Design review: a minibinder against Culicoides CSON001333

This site on the Culicoides protein CSON001333 poses a problem of mixed chemistry. It is built largely from loops beside a short stretch of helix, with tyrosines, aliphatic side chains and an arginine close together. A binder must cover nonpolar surface while finding partners for any polar groups it buries. The binding effects described here all come from predictions on computed structures, and nothing has been measured.

Target sequence: MLKLILIFIFAFVCSDNQVQGYIVGGCNFNYYAPLLVSVPSTGFTISEQTCGLLIPKETFKEQPFVYFPNALDNVEYTIVMVDPDQPSLPAGTHYLHWILSNIPGYILKTGLGYNVGTTIKDYVPPNPPECSGSHRFIFLVYEQHRVPLRIPIPADRLGFSLSTWLRSIEPFGSMYGPVATVEFLSKY

Starting minibinder, 65 residues: GFYEVSVSRLSPEQRRRVYEKLREFFLERGMALPLGEDDPEAIVFHLERARRLAGEDTARALLAV

The binder meets the target through its second and third helices and the loop between them. Each variant is made from, and compared with, the best design so far, called the reference. All substitutions are in the binder.

1. p.Leu33His ranks far worse than the starting design. The binder's loop residue Leu33 only grazes target Tyr176, and with histidine the complex cannot be modelled reliably. So slight a contact does not explain the loss, though leucine may help shape the loop.

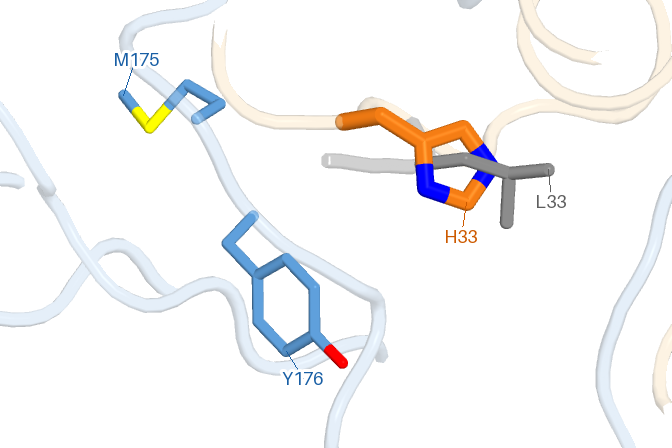
p.Leu33His near target Met175 and Tyr176, with the old side chain in gray, the new one in orange and target residues in blue. In every panel, a dashed line is a polar contact in that particular model; the text goes by what most predictions agree on, which may be fewer bonds.

2. p.Glu24Asp + p.Pro34Asp underperforms badly in silico. In the reference, binder Glu24 in helix 2 forms a salt bridge with target Arg167, and loop Pro34 rests against target Tyr176. The variant has no dependable binding pose. A shorter acid may reach poorly, and a charge in place of proline may spoil ring packing, but the two effects cannot be separated.

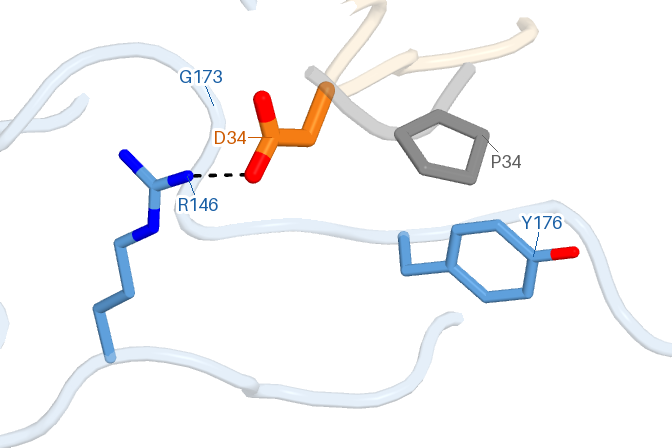
p.Pro34Asp with target Arg146, Gly173 and Tyr176.

3. For p.Met31Lys + p.Leu35Pro, the predicted effect is strongly negative. In the binder loop, Met31 lies against target Val24 and Pro178, while Leu35 brushes target Arg146, Phe172 and Gly173. The variant's placement is uncertain. Lysine brings positive charge to a nonpolar contact and proline restricts the backbone, so either could be responsible.

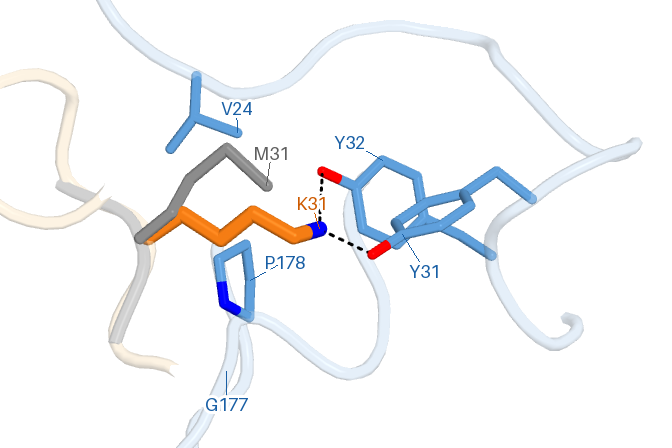
p.Met31Lys with target Val24, Tyr31, Tyr32, Gly177 and Pro178.

4. p.Leu35Phe ranks lower. The light contacts of binder Leu35 with target Arg146, Phe172 and Gly173 give way to a poorly defined complex. The loop may not accommodate a rigid ring here, although the contacts offer no clear cause.

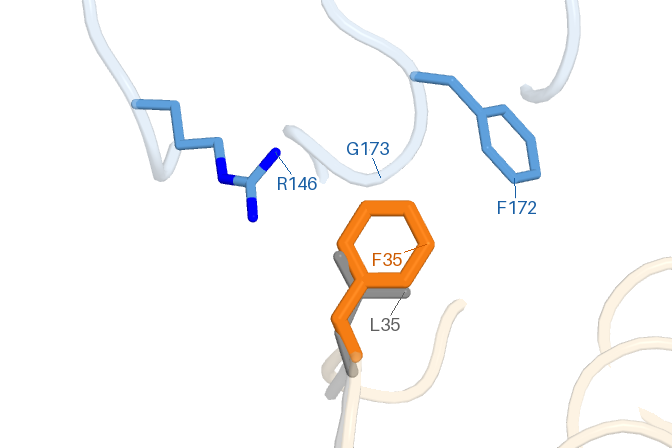
p.Leu35Phe beside target Arg146, Phe172 and Gly173.

5. With p.Leu27Met + p.Glu28Ala, the modelled interface deteriorates sharply. On binder helix 2, Leu27 packs against target Leu166, Arg167 and Phe172, and Glu28 lies at the fringe of target Ser163 and Arg167. No reliable pose remains. The pair removes both a branched hydrophobe and an acid near the arginine, and either loss may matter.

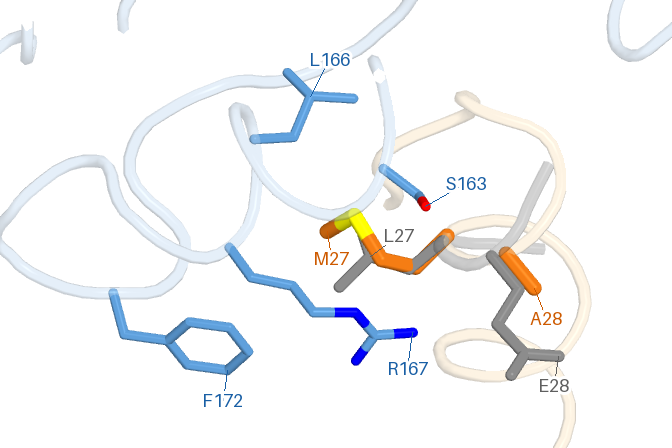
p.Leu27Met + p.Glu28Ala with target Ser163, Leu166, Arg167 and Phe172.

6. p.Ala42Arg outperforms the starting design in silico and becomes the reference. Neither alanine nor arginine at this helix 3 position touches the target consistently, so the contacts leave the gain unexplained.

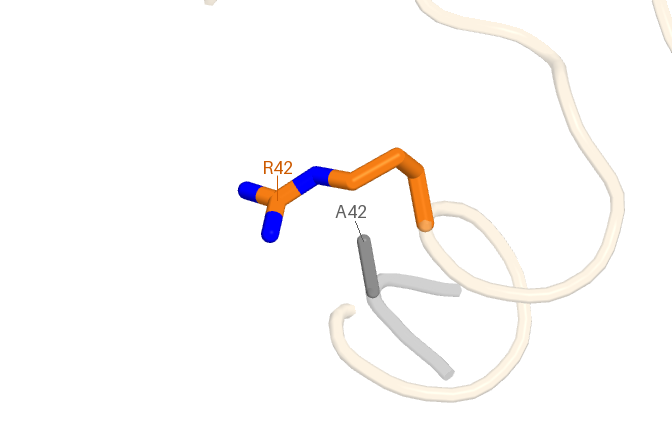
p.Ala42Arg, with no target residue close enough to be drawn.

7. p.Glu28Phe ranks much lower than the new reference. The binder trades a glancing contact with target Ser163 and Arg167 for ring packing on target Gly92, and binder Arg29 moves its packing from target Tyr22 to Val24. The new contact may not compensate for disturbing a neighbour and removing an acid near the target's Arg167.

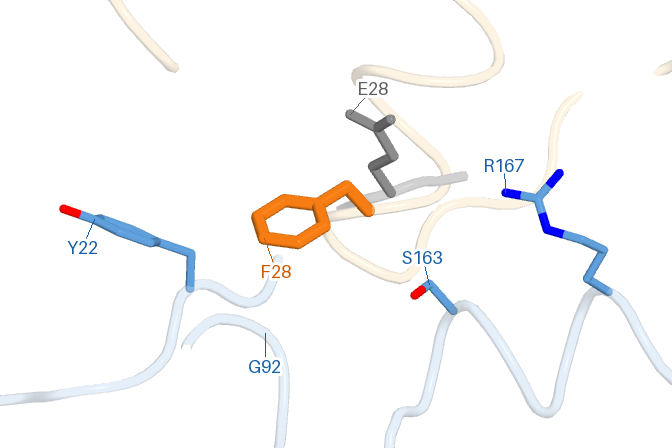
p.Glu28Phe with target Tyr22, Gly92, Ser163 and Arg167.

8. The predicted effect of p.Met31Trp is strongly negative. Tryptophan touches target Val24 and Pro178 as methionine does, but the binder shifts on the target. This suggests that the bulky indole fits only by displacing the surrounding interface.

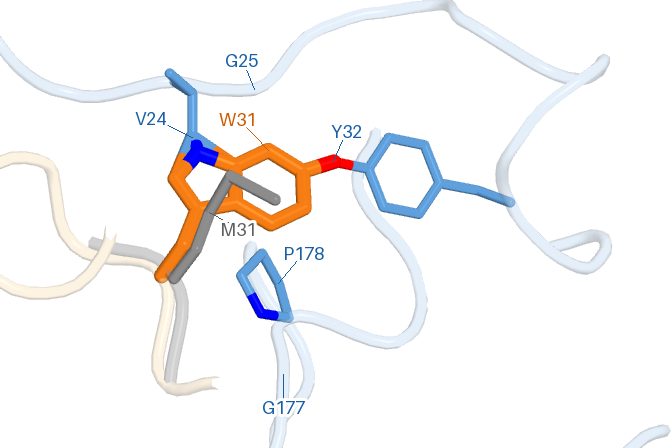
p.Met31Trp among target Val24, Gly25, Tyr32, Gly177 and Pro178.

9. p.Gly30Arg ranks far worse. Binder Gly30, just after helix 2, hydrogen-bonds through its backbone to target Tyr142, whereas the arginine variant cannot be placed with confidence. Glycine takes little room and allows unusual backbone angles, and this close approach probably depends on one or both properties.

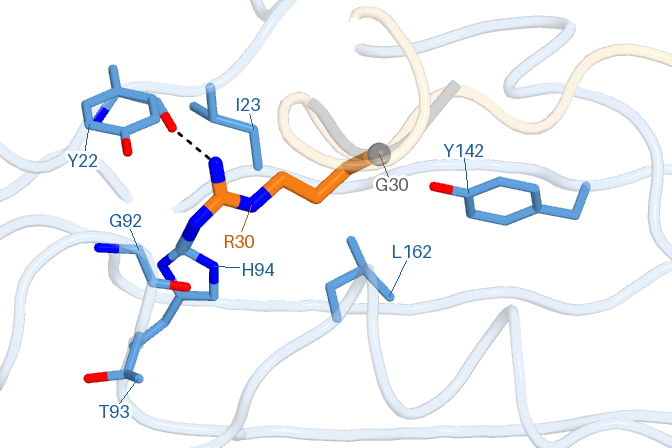
p.Gly30Arg with target Tyr22, Ile23, His94, Tyr142 and Leu162 among its surroundings.

10. p.Glu28Asp leaves the ranking essentially unchanged and is not carried forward. Aspartate forms a salt bridge with target Arg167, which glutamate only skirts. Binder Glu24 already pairs with that arginine, so another partner may add little. Either acid appears acceptable here.

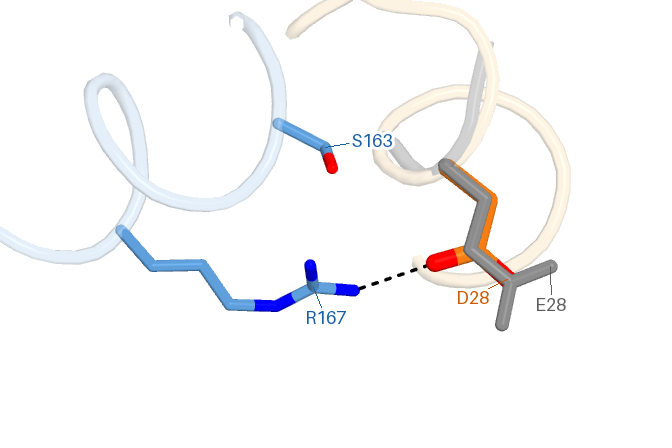
p.Glu28Asp beside target Ser163 and Arg167.

11. p.Ala32Leu underperforms in silico. Leucine keeps the main-chain hydrogen bond from this binder loop position to target Gly177 and adds packing on target Tyr142, Leu166 and Met175. The extra contact brings no predicted benefit, perhaps because leucine's shape crowds target Tyr142, the partner of binder Gly30.

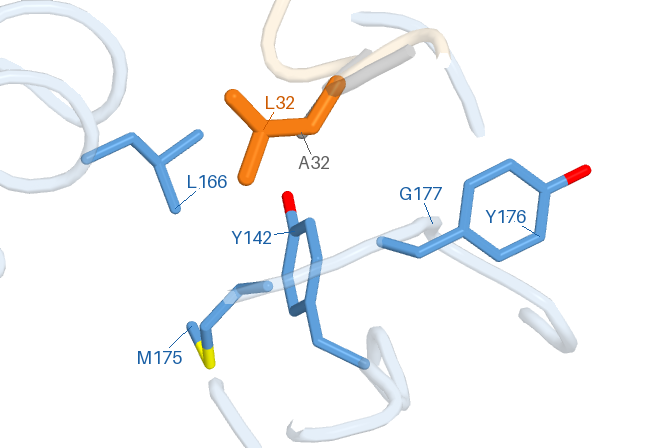
p.Ala32Leu with target Tyr142, Leu166, Met175, Tyr176 and Gly177.

12. With p.Met31Glu, the modelled interface improves, and the variant becomes the reference, retaining p.Ala42Arg. Glutamate preserves the packing on target Val24 and Pro178 and adds hydrogen bonds to target Tyr31 and Tyr32. It seems to suit both halves of this spot, offering methylene groups to the nonpolar surface and a carboxylate to the tyrosines.

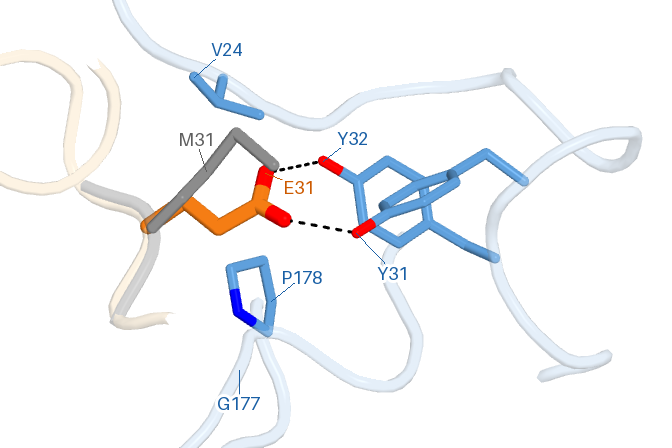
p.Met31Glu with target Val24, Tyr31, Tyr32, Gly177 and Pro178.

13. p.Leu27Trp ranks far lower. Binder Leu27 sits against target Leu166 and Arg167, and tryptophan leaves the binding pose unresolved. Together with the methionine in variant 5, this suggests a preference for leucine's compact, branched shape, although only the present variant isolates the position.

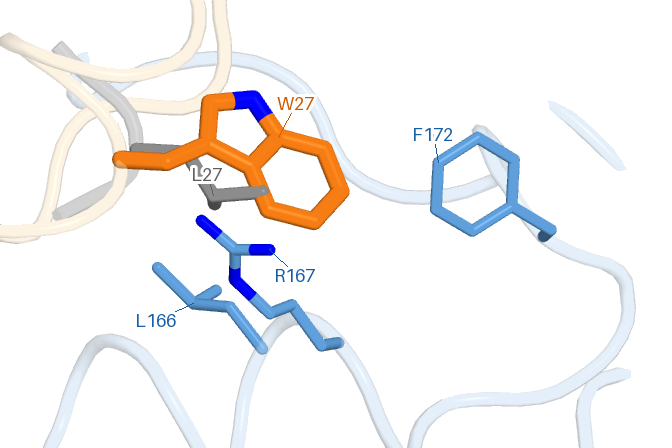
p.Leu27Trp facing target Leu166, Arg167 and Phe172.

14. For p.Arg29Val, the predicted effect is about neutral, and the reference stays. At the end of binder helix 2, valine keeps both the packing on target Tyr22 and the main-chain hydrogen bond to target Val24, so arginine's charge appears unnecessary. Binder Glu31 loses its hydrogen bond to target Tyr32 without evident cost.

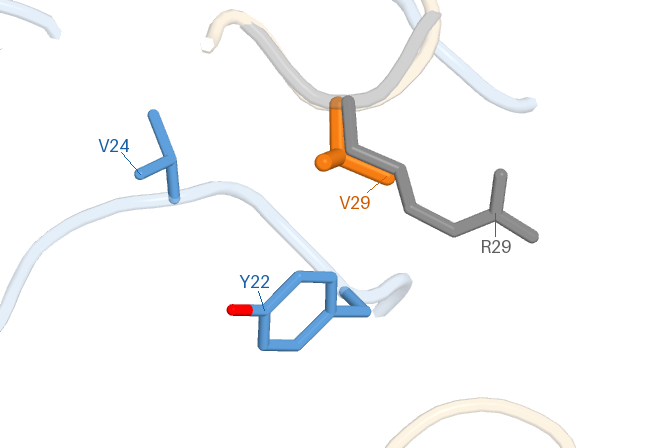
p.Arg29Val beside target Tyr22 and Val24.

15. p.Phe45Ala ranks level with the reference and is not kept. Binder Phe45 in helix 3 rests on target Tyr31, whereas alanine makes no lasting contact. The bond from binder Glu31 to target Tyr32 again disappears. Neither interaction seems essential in this setting.

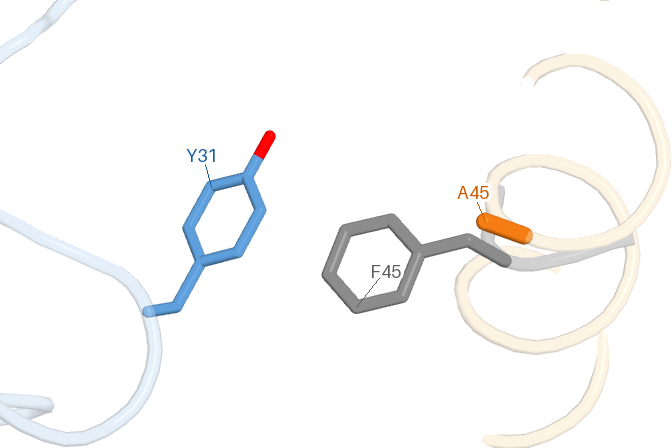
p.Phe45Ala near target Tyr31.

16. p.Ala32Ile + p.Phe45Leu ranks higher and becomes the reference. Binder Ile32 keeps the main-chain bond to target Gly177 and packs on target Leu166 and Met175, without the Tyr142 contact that leucine makes in variant 11. Binder Leu45 takes over the packing on target Tyr31. Elsewhere, binder Phe26, Glu31 and His46 gain contacts with target Val24, Gly177 and Tyr31 respectively, while binder Leu35 and Leu53 lose theirs with target Gly173 and Tyr22. Isoleucine's branching close to the backbone may fit better than leucine's shape, but neither substitution is tested alone, so the gain belongs to the pair.

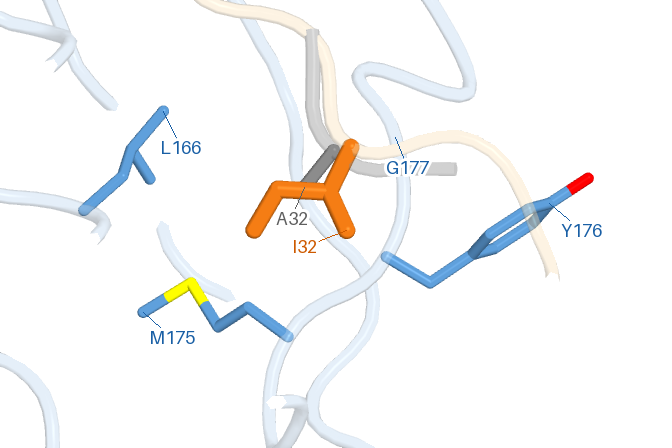
p.Ala32Ile with target Leu166, Met175, Tyr176 and Gly177.

17. With p.Arg49Glu, the modelled interface deteriorates severely. Binder Arg49 in helix 3 lies along target Tyr31 and hydrogen-bonds to target Tyr32, and the variant has no trustworthy pose. Glutamate is shorter and lacks arginine's hydrogen-bond donors. It may also repel binder Glu31, which engages the same tyrosines.

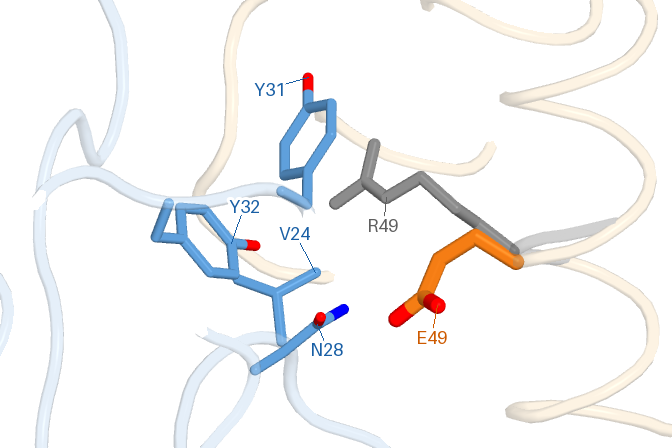
p.Arg49Glu, laid onto the earlier design's pose, with target Val24, Asn28, Tyr31 and Tyr32.

18. p.Glu31Arg underperforms heavily in silico. Binder Glu31 packs on target Val24, Gly177 and Pro178 and hydrogen-bonds to target Tyr31 and Tyr32, while arginine yields no convincing complex. Considered with lysine, tryptophan and methionine, the result suggests that this position prefers a slender side chain without positive charge, possibly because binder Arg49 is nearby.

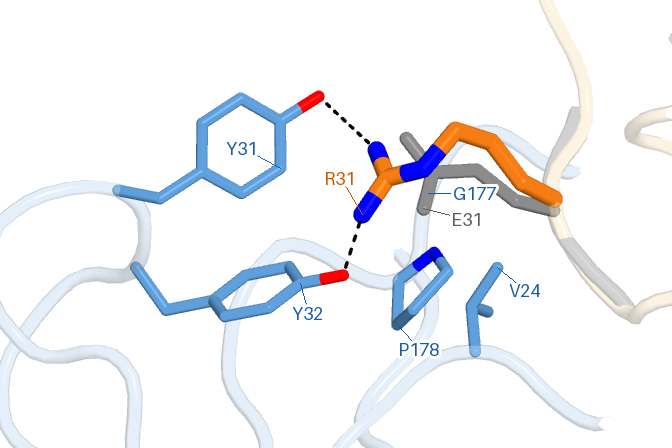
p.Glu31Arg with target Val24, Tyr31, Tyr32, Gly177 and Pro178.

The best design overall is variant 16, which carries p.Met31Glu + p.Ala32Ile + p.Ala42Arg + p.Phe45Leu. It ranks far better than the start, and its interface is predicted with confidence.

Final sequence: GFYEVSVSRLSPEQRRRVYEKLREFFLERGEILPLGEDDPERIVLHLERARRLAGEDTARALLAV

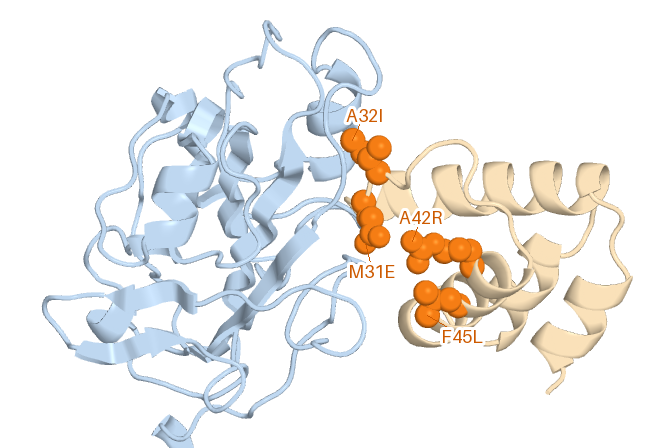
The final complex, with the target in pale blue, the binder in pale orange and the side chains that differ from the start as orange spheres.

The predictions favor a binder whose backbone meets the target closely, with hydrogen bonds from binder positions 29, 30 and 32 to target Val24, Tyr142 and Gly177. Position 30 is best left as glycine, while 29 accepts arginine or valine. Around these bonds, they favor moderately sized hydrophobes: binder Leu27 against target Leu166 and Arg167, and binder Ile32, supported only together with Leu45, against target Leu166 and Met175. Target Tyr31 and Tyr32 are best served by glutamate at binder position 31 and arginine at 49, with more freedom at 45. The best design also retains binder Glu24 for target Arg167 and Pro34 for target Tyr176, neither tested alone, and Arg42, whose predicted benefit is unexplained.

In the binder, the predictions argue against large aromatics at 27, 28, 31 and 35, positive charge at 30 and 31, leucine at 32, histidine at 33 and glutamate at 49. They favor side chains that match the local shape and charge over those that simply add contact.